Researcher: The surface this nanobody covers is mostly helical, with an adjoining strand and loop residues. It belongs to a DUF2218 domain-containing protein from Stappiaceae.

Target: MFIVTTTAETASASKYLQQLCKHFAHKVPAEWDSASGKVCFPFGSCRMEASPTSLTIRCEADEEQKIDRMKYVIDDHLERFAWREKLTLEWCGPDSSRQD

Starting nanobody: EVQLVESGGGLVQPGRSLTLSCAASGFTVSDNVMGWYRQAPGKQRELVAAISRTKINYADSVKGRFTISRDNAKNSIYLQMNSLRPEDTALYYCARIDLDITDDKMVWGQGTQVTVSS

Predicted complex (target, then binder):
Amino acid sequence: MFIVTTTAETASASKYLQQLCKHFAHKVPAEWDSASGKVCFPFGSCRMEASPTSLTIRCEADEEQKIDRMKYVIDDHLERFAWREKLTLEWCGPDSSRQD
Amino acid sequence: EVQLVESGGGLVQPGRSLTLSCAASGFTVSDNVMGWYRQAPGKQRELVAAISRTKINYADSVKGRFTISRDNAKNSIYLQMNSLRPEDTALYYCARIDLDITDDKMVWGQGTQVTVSS
């Protein structure tokens, strides 16, 4: 299992989290509230946490190319939602983890 | 039908250069995220370089030595590989990193072998 994480500084974290989850929910299973969310893509899963100052996104998949796909899917959509502040993501990882 | 066809692989000595090409059909490369992956024996495929509408990314191990580019007129992407090392030896794949979230399929080419050896 591979994991990547990004934390973006923004005062609009909850807004973007909800926009992302709501958008993805039209096509894939997603659950969210104003502070947290989870999206289940066919190629992996993504969890989001919003604080007053930051948006944290954590993605997991069983293959590295699936991680790459989630990163680019999320980058593409967030850039569109956050175009006014030109928010860009810097991803850390992938790291391997035990599935316990 | 969507296809990716790689070419340009070969056997080269350390320090030399190669250019890989990937011709796409059935979709437009400029509308997609395109990437080069490589797979060494006994290893998983790893991303080498990717090009999107807005950015280019490189693996740390190739940064400064490899350059990804796109030719929209030929619907193709390229990987210029300079200062090749034995550890660059791998099967190199062209891929479309699909942004359609409704399935788990990626589009892959057949691969082209690059062998760096004295």

Modeller: Every structure and binding effect here is computed rather than measured. Numbering is sequential along each chain, with no antibody scheme. Mutations are always in the binder, and each variant is compared with the parent sequence, the best design so far.

Researcher: Suppose I claim that Thr102 to Leu makes a better binder. Do you agree?

Modeller: I disagree; it is predicted to bind worse. This CDR3 threonine rests against target Lys27. The leucine variant cannot be placed reliably, so the cause is unclear.

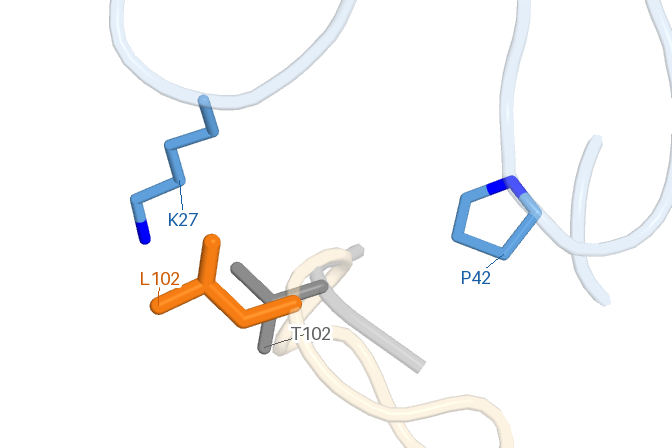
Thr102 to Leu near target Lys27 and Pro42, with the old side chain gray, the new one orange and target residues blue. Dashes in these pictures mark polar contacts in a single prediction; the text follows the consensus of the predictions, so the two can differ.

Researcher: Does Thr54 to Tyr make the association less stable?

Modeller: No, predicted stability is about the same. In CDR2, threonine only grazes target Glu79, while tyrosine lies against both Asp76 and Glu79. The added contact brings no clear gain, so threonine stays.

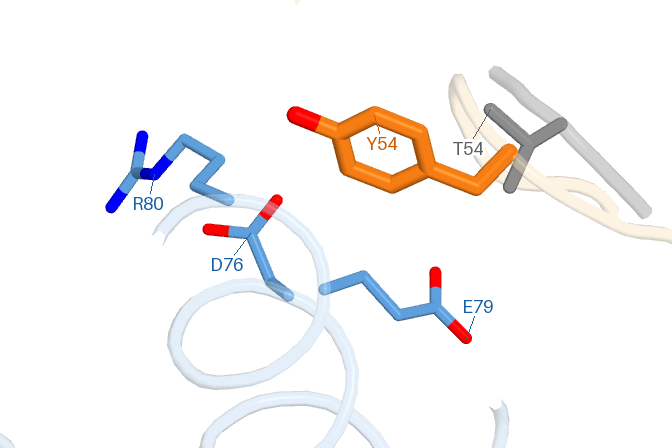
Thr54 to Tyr beside target Asp76, Glu79 and Arg80.

Researcher: Would Asp100 to Trp, Ile101 to Trp and Met106 to Glu make a stronger or weaker candidate?

Modeller: Weaker, the prediction suggests, with no dependable placement. In the parent's CDR3, the Asp100 backbone bonds to target Arg69, Met106 touches target Gln65, and Ile101 nestles among target Phe24, Lys27, Val28, Phe41, Phe43 and Val73. Tryptophan may overfill that largely hydrophobic pocket, though any of the mutations could contribute.

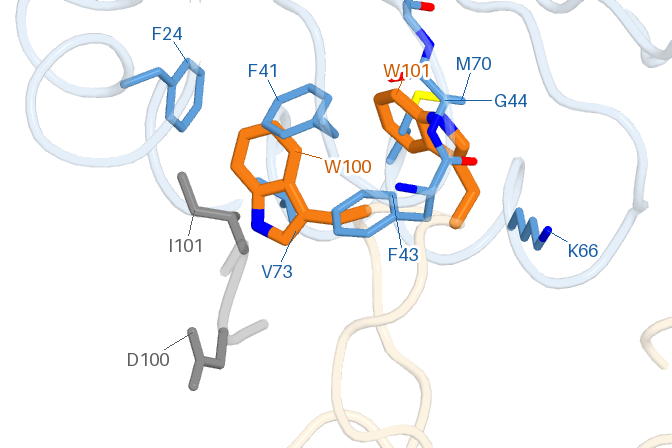
Ile101 to Trp and Asp100 to Trp, laid onto the parent's pose near target Phe24, Phe41, Phe43 and Val73.

Researcher: Asp103 to Tyr improves binding: agree or disagree?

Modeller: Disagree; it is modelled as about equal. Position 103 loses its salt bridge to target Arg69 but keeps its backbone hydrogen bond, while binder Lys105 loses its own backbone bond there. The salt bridge appears dispensable.

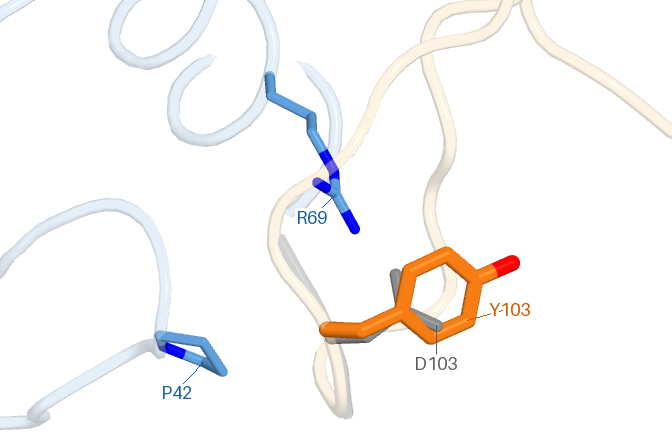
Asp103 to Tyr beside target Pro42 and Arg69.

Researcher: Do Arg53 to Lys, Asp98 to Gln and Asp104 to Asn destabilize the complex?

Modeller: No, computed stability is similar. Position 53 gives up both a salt bridge with target Asp76 and possible repulsion from target Arg80. Position 104 loses most of its packing against target Pro42 and Phe43. At target Arg69, Gln98 keeps the backbone bond and adds packing, but the Asp103 salt bridge and Lys105 backbone bond disappear. These changes may offset each other.

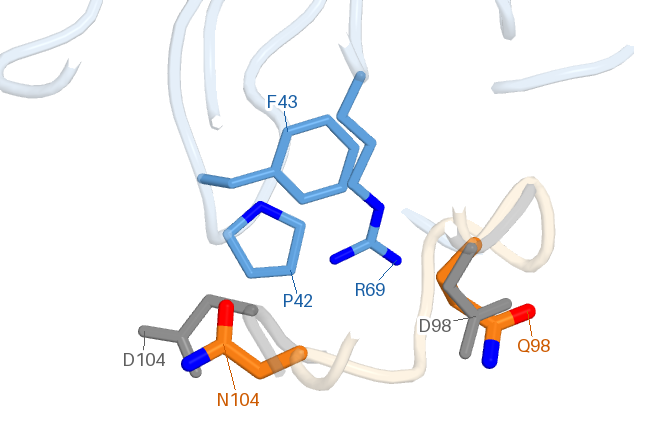
Asp104 to Asn and Asp98 to Gln near target Pro42, Phe43 and Arg69.

Researcher: Is a variant with Leu99 to Tyr, Asp103 to Gly and Lys105 to Leu stronger or weaker?

Modeller: Weaker by prediction, and its position is uncertain. Binder Leu99 normally fits against target Tyr72, Val73 and Asp76, while the other two bond to target Arg69. Tyrosine's bulk or glycine's flexibility might unsettle the loop.

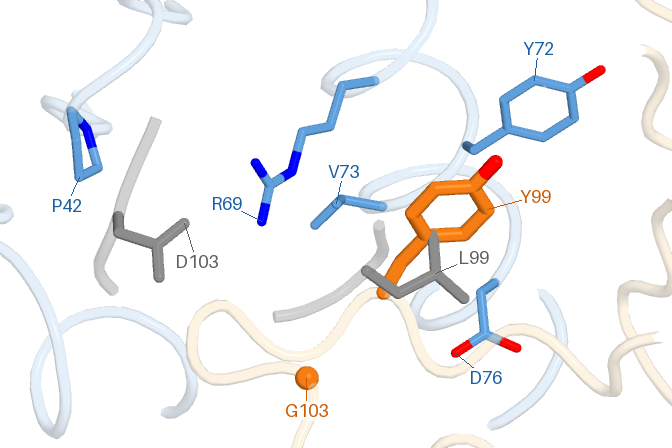
Leu99 to Tyr and Asp103 to Gly near target Arg69, Tyr72, Val73 and Asp76.

Researcher: Would you agree that Asp98 to Arg binds better?

Modeller: No, predicted binding is about equal. The backbone bond to target Arg69 survives, though two positive charges now sit close together. Elsewhere, binder Arg53 is no longer near target Arg80, perhaps compensating.

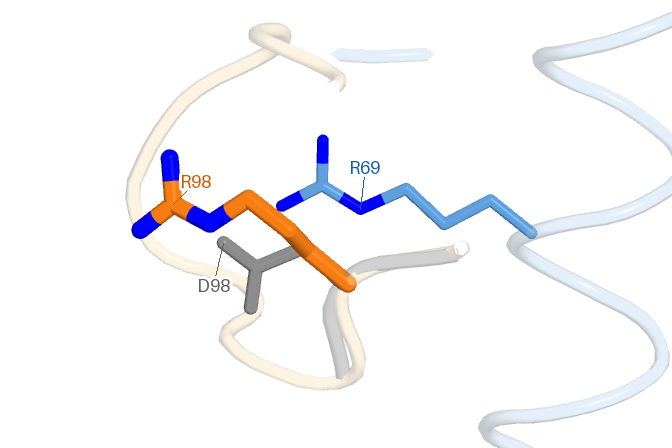
Asp98 to Arg beside target Arg69.

Researcher: Does Asn57 to Asp loosen the association?

Modeller: No, it is predicted to become more stable, and this variant becomes the parent sequence. Both residues hydrogen-bond from CDR2 to target Tyr72. A charged carboxylate may accept that bond more strongly than an amide, but the contacts alone don't explain the gain.

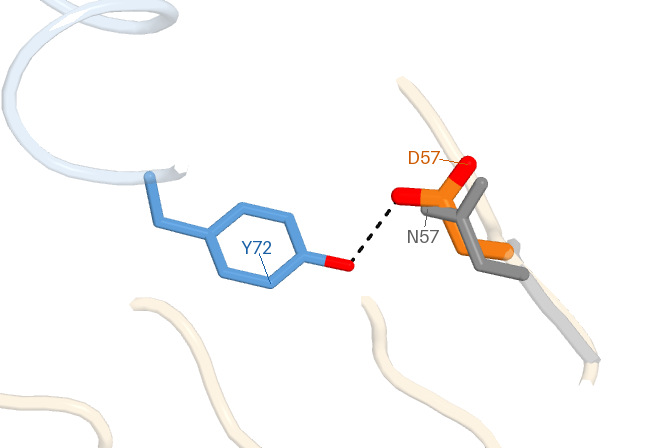
Asn57 to Asp beside target Tyr72.

Researcher: Would Asp57 to Ser be stronger or weaker?

Modeller: Weaker, as modelled, so aspartate stays. No trustworthy arrangement emerges; serine may be too short to preserve the bond to target Tyr72.

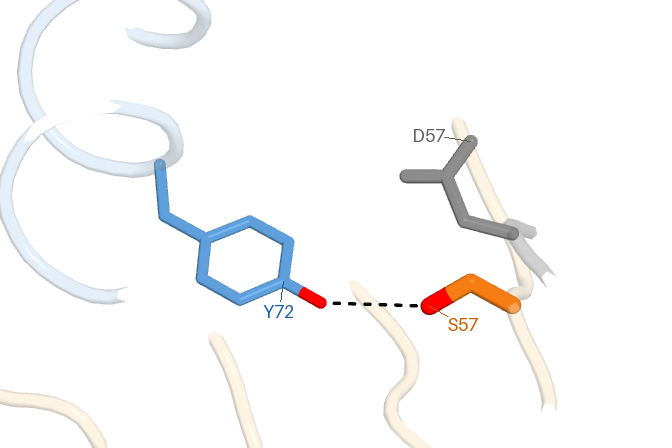
Asp57 to Ser beside target Tyr72.

Researcher: Say I claim Lys55 to Arg is an improvement.

Modeller: I disagree; expected binding is much the same, and lysine stays. Either positive side chain forms a salt bridge from CDR2 to target Asp75.

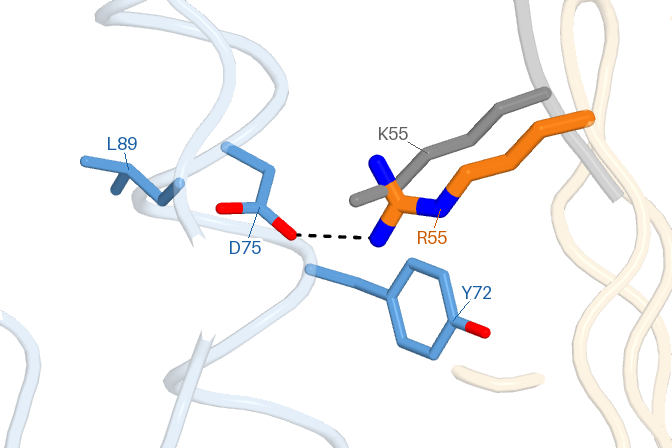
Lys55 to Arg near target Tyr72, Asp75 and Leu89.

Researcher: Do Asp57 to Ser, Leu99 to Ile and Asp100 to Ile reduce stability?

Modeller: Yes, predicted stability falls sharply, leaving no reliable pose. The parent's residues engage target Tyr72, Val73, Asp76 and Arg69. Ser57 is unfavorable alone, and the isoleucines, which branch near the backbone, may also distort CDR3.

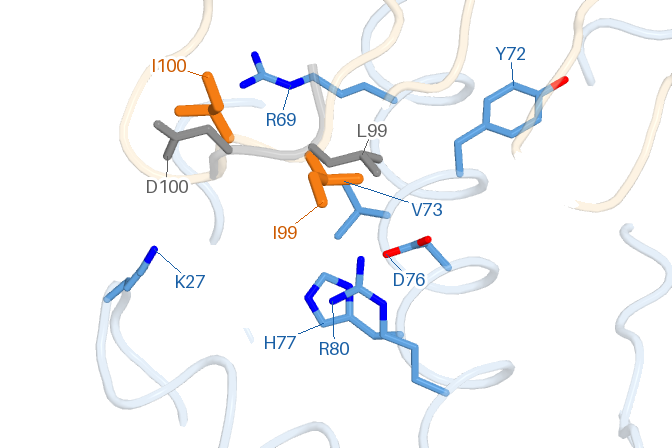
Leu99 to Ile and Asp100 to Ile near target Arg69, Tyr72, Val73 and Asp76.

Researcher: Would Lys55 to Arg, Asp103 to Thr and Asp104 to Arg give a stronger or weaker candidate?

Modeller: Stronger, the prediction indicates, and all three enter the parent sequence. Arg55 keeps the bridge to target Asp75. Thr103 retains the backbone bond to target Arg69 and replaces the salt bridge with a hydrogen bond. Arg104 still touches target Pro42, leaves Phe43 and gains a backbone bond to Arg69. Binder Met106 now meets that arginine too, while binder Lys105 loses its bond there and Thr54 loses one to target Glu79. Since Arg55 alone changes little, the reworked CDR3 plausibly explains the gain.

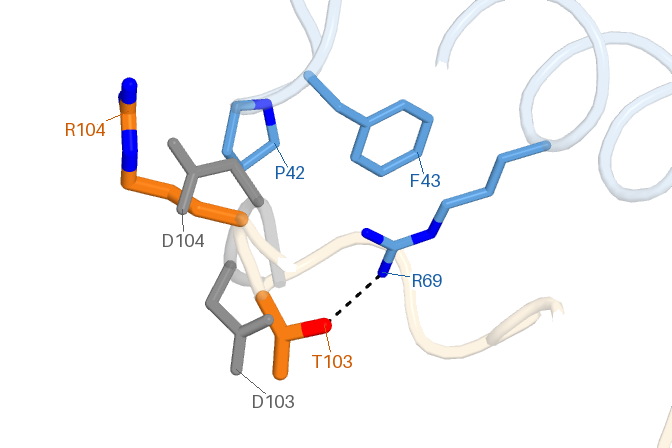
Asp104 to Arg and Asp103 to Thr near target Pro42, Phe43 and Arg69.

Researcher: Asp98 to Thr makes a better binder: agree or disagree?

Modeller: Disagree; computed binding is worse. Threonine keeps the backbone bond to target Arg69 and adds packing against it, so the contacts don't account for the loss.

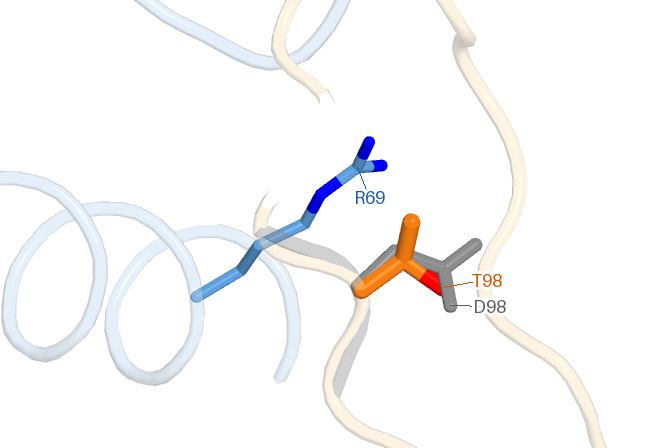
Asp98 to Thr beside target Arg69.

Researcher: Does Arg55 to Ser make the complex less stable?

Modeller: No, modelled stability hardly changes. Serine makes no lasting contact, which suggests the bridge to target Asp75 contributes little. The parent keeps arginine.

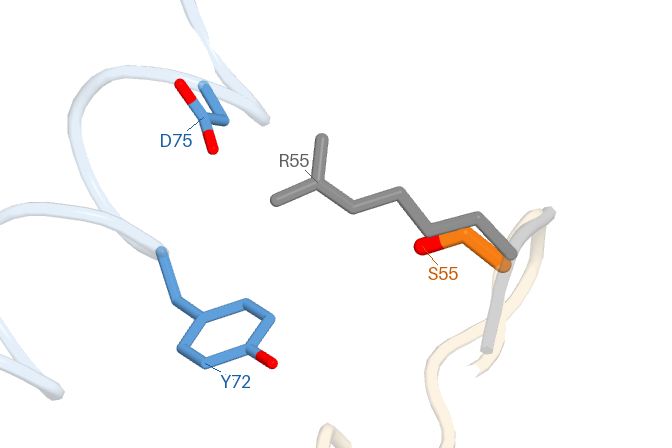
Arg55 to Ser near target Tyr72 and Asp75.

Researcher: Is Leu99 to Asn a stronger or weaker candidate?

Modeller: Far weaker, by prediction. Leucine presses against target Tyr72, Val73 and Asp76, whereas asparagine holds no steady contact. It is similar in size but polar, so hydrophobic packing probably matters here.

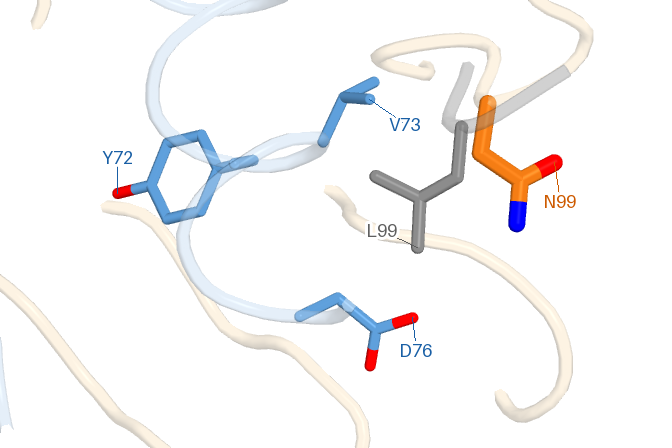
Leu99 to Asn beside target Tyr72, Val73 and Asp76.

Researcher: Do you agree that Val33 to Tyr, Thr54 to Phe and Thr103 to Trp improve binding?

Modeller: No, predicted binding is much worse, and the placement is doubtful. In the parent, CDR1's Val33 touches target Tyr72, Thr54 skims target Glu79, and Thr103 bonds to target Arg69. Earlier variants tolerate tyrosine at 54 and 103, making crowding at 33 a suspect, though an unproven one.

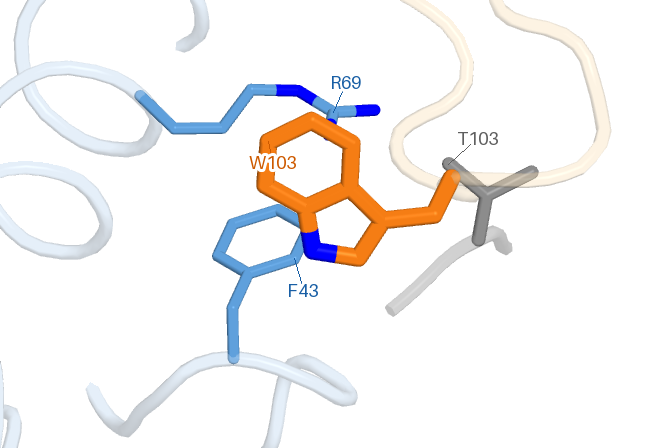
Thr103 to Trp beside target Phe43 and Arg69.

Researcher: Does Ser52 to Thr destabilize the association?

Modeller: No, computed stability rises, and Thr52 joins the parent sequence. Serine has no persistent contact, while threonine, with its extra methyl group, reaches target Tyr72. Nearby in CDR2, Arg53 gains a salt bridge to target Glu79, and Thr54 hydrogen-bonds to and leans on that glutamate. The added packing may settle the whole loop.

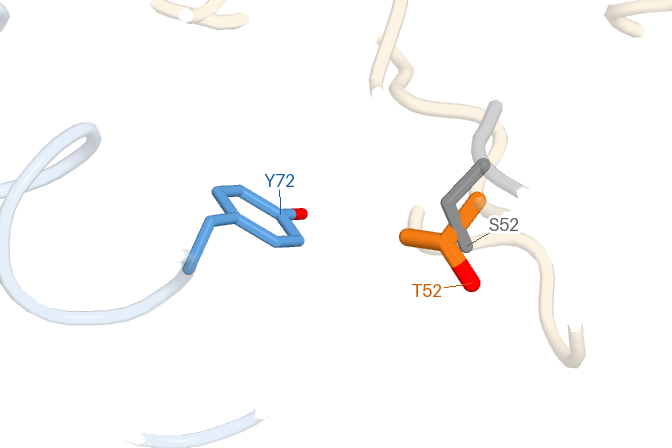
Ser52 to Thr beside target Tyr72.

Researcher: Would Ala50 to Leu, Ile97 to Phe and Leu99 to Tyr be stronger or weaker?

Modeller: Much weaker, as predicted, with no convincing fit. All three parent residues touch target Tyr72, and Ile97 also meets target Arg69. Enlarging them together probably crowds the helix.

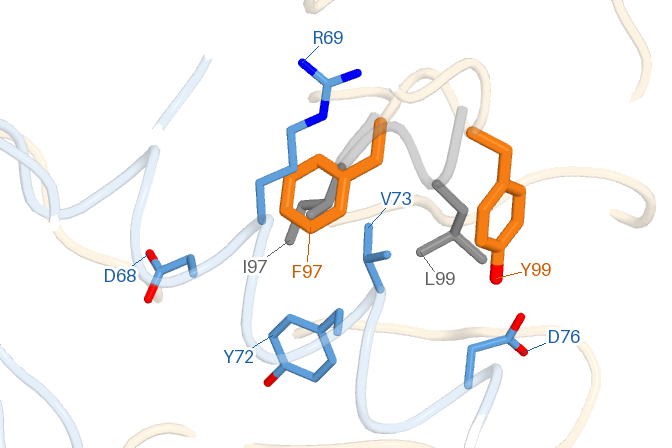
Ile97 to Phe and Leu99 to Tyr near target Arg69, Tyr72, Val73 and Asp76.

Researcher: Arg53 to Gly, Asp100 to Leu and Ile101 to Leu make a better binder: agree or disagree?

Modeller: Disagree; expected binding is far worse, and the geometry is unresolved. Glycine cannot make Arg53's bridges to target Asp76 and Glu79, and the leucines may disturb the backbone bond to target Arg69 and the fit in the hydrophobic pocket. Their separate effects are unknown.

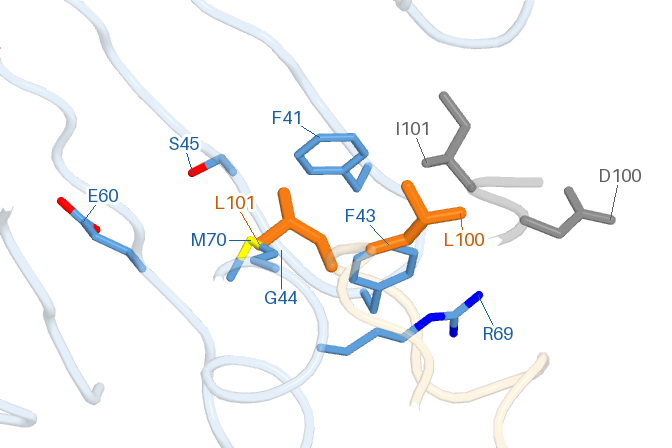
Ile101 to Leu and Asp100 to Leu, laid onto the parent's pose near target Phe41, Phe43 and Arg69.

Researcher: Which design is best overall?

Modeller: The one carrying Ser52 to Thr, Lys55 to Arg, Asn57 to Asp, Asp103 to Thr and Asp104 to Arg. It is predicted to bind far better than the start, with a confidently modelled interface.

Final nanobody: EVQLVESGGGLVQPGRSLTLSCAASGFTVSDNVMGWYRQAPGKQRELVAAITRTRIDYADSVKGRFTISRDNAKNSIYLQMNSLRPEDTALYYCARIDLDITTRKMVWGQGTQVTVSS

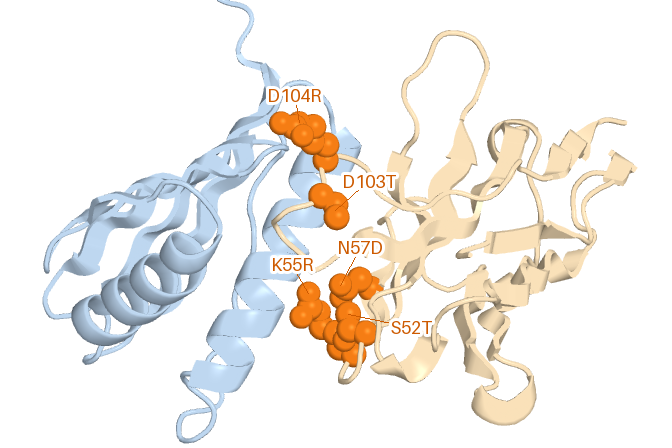
The final complex, with the target pale blue, the binder pale orange and side chains that differ from the start as orange spheres.

Researcher: What does this target want from a binder?

Modeller: The predictions favor a snug surround for target Tyr72: compact binder residues at 33 and 50, threonine at 52, aspartate at 57, and aliphatic side chains at 97 and 99, with the clearest evidence for hydrophobicity at Leu99. Binder Ile101 fills the phenylalanine-rich pocket, though no variant isolates its contribution, and framework Tyr37, Leu47 and Trp108 cover target Gln65 and Asp68.

Target Arg69 is held mainly by the CDR3 backbone, so loop shape seems to matter more than an opposing charge, with Thr103 and Arg104 favored in combination. Binder Arg53 pairs with target Asp76 and Glu79, while positive charge at 55 appears optional.

The predictions argue against a polar residue at 99, serine at 57, threonine at 98, leucine at 102, and several bulky replacements at once around target Tyr72 or the pocket.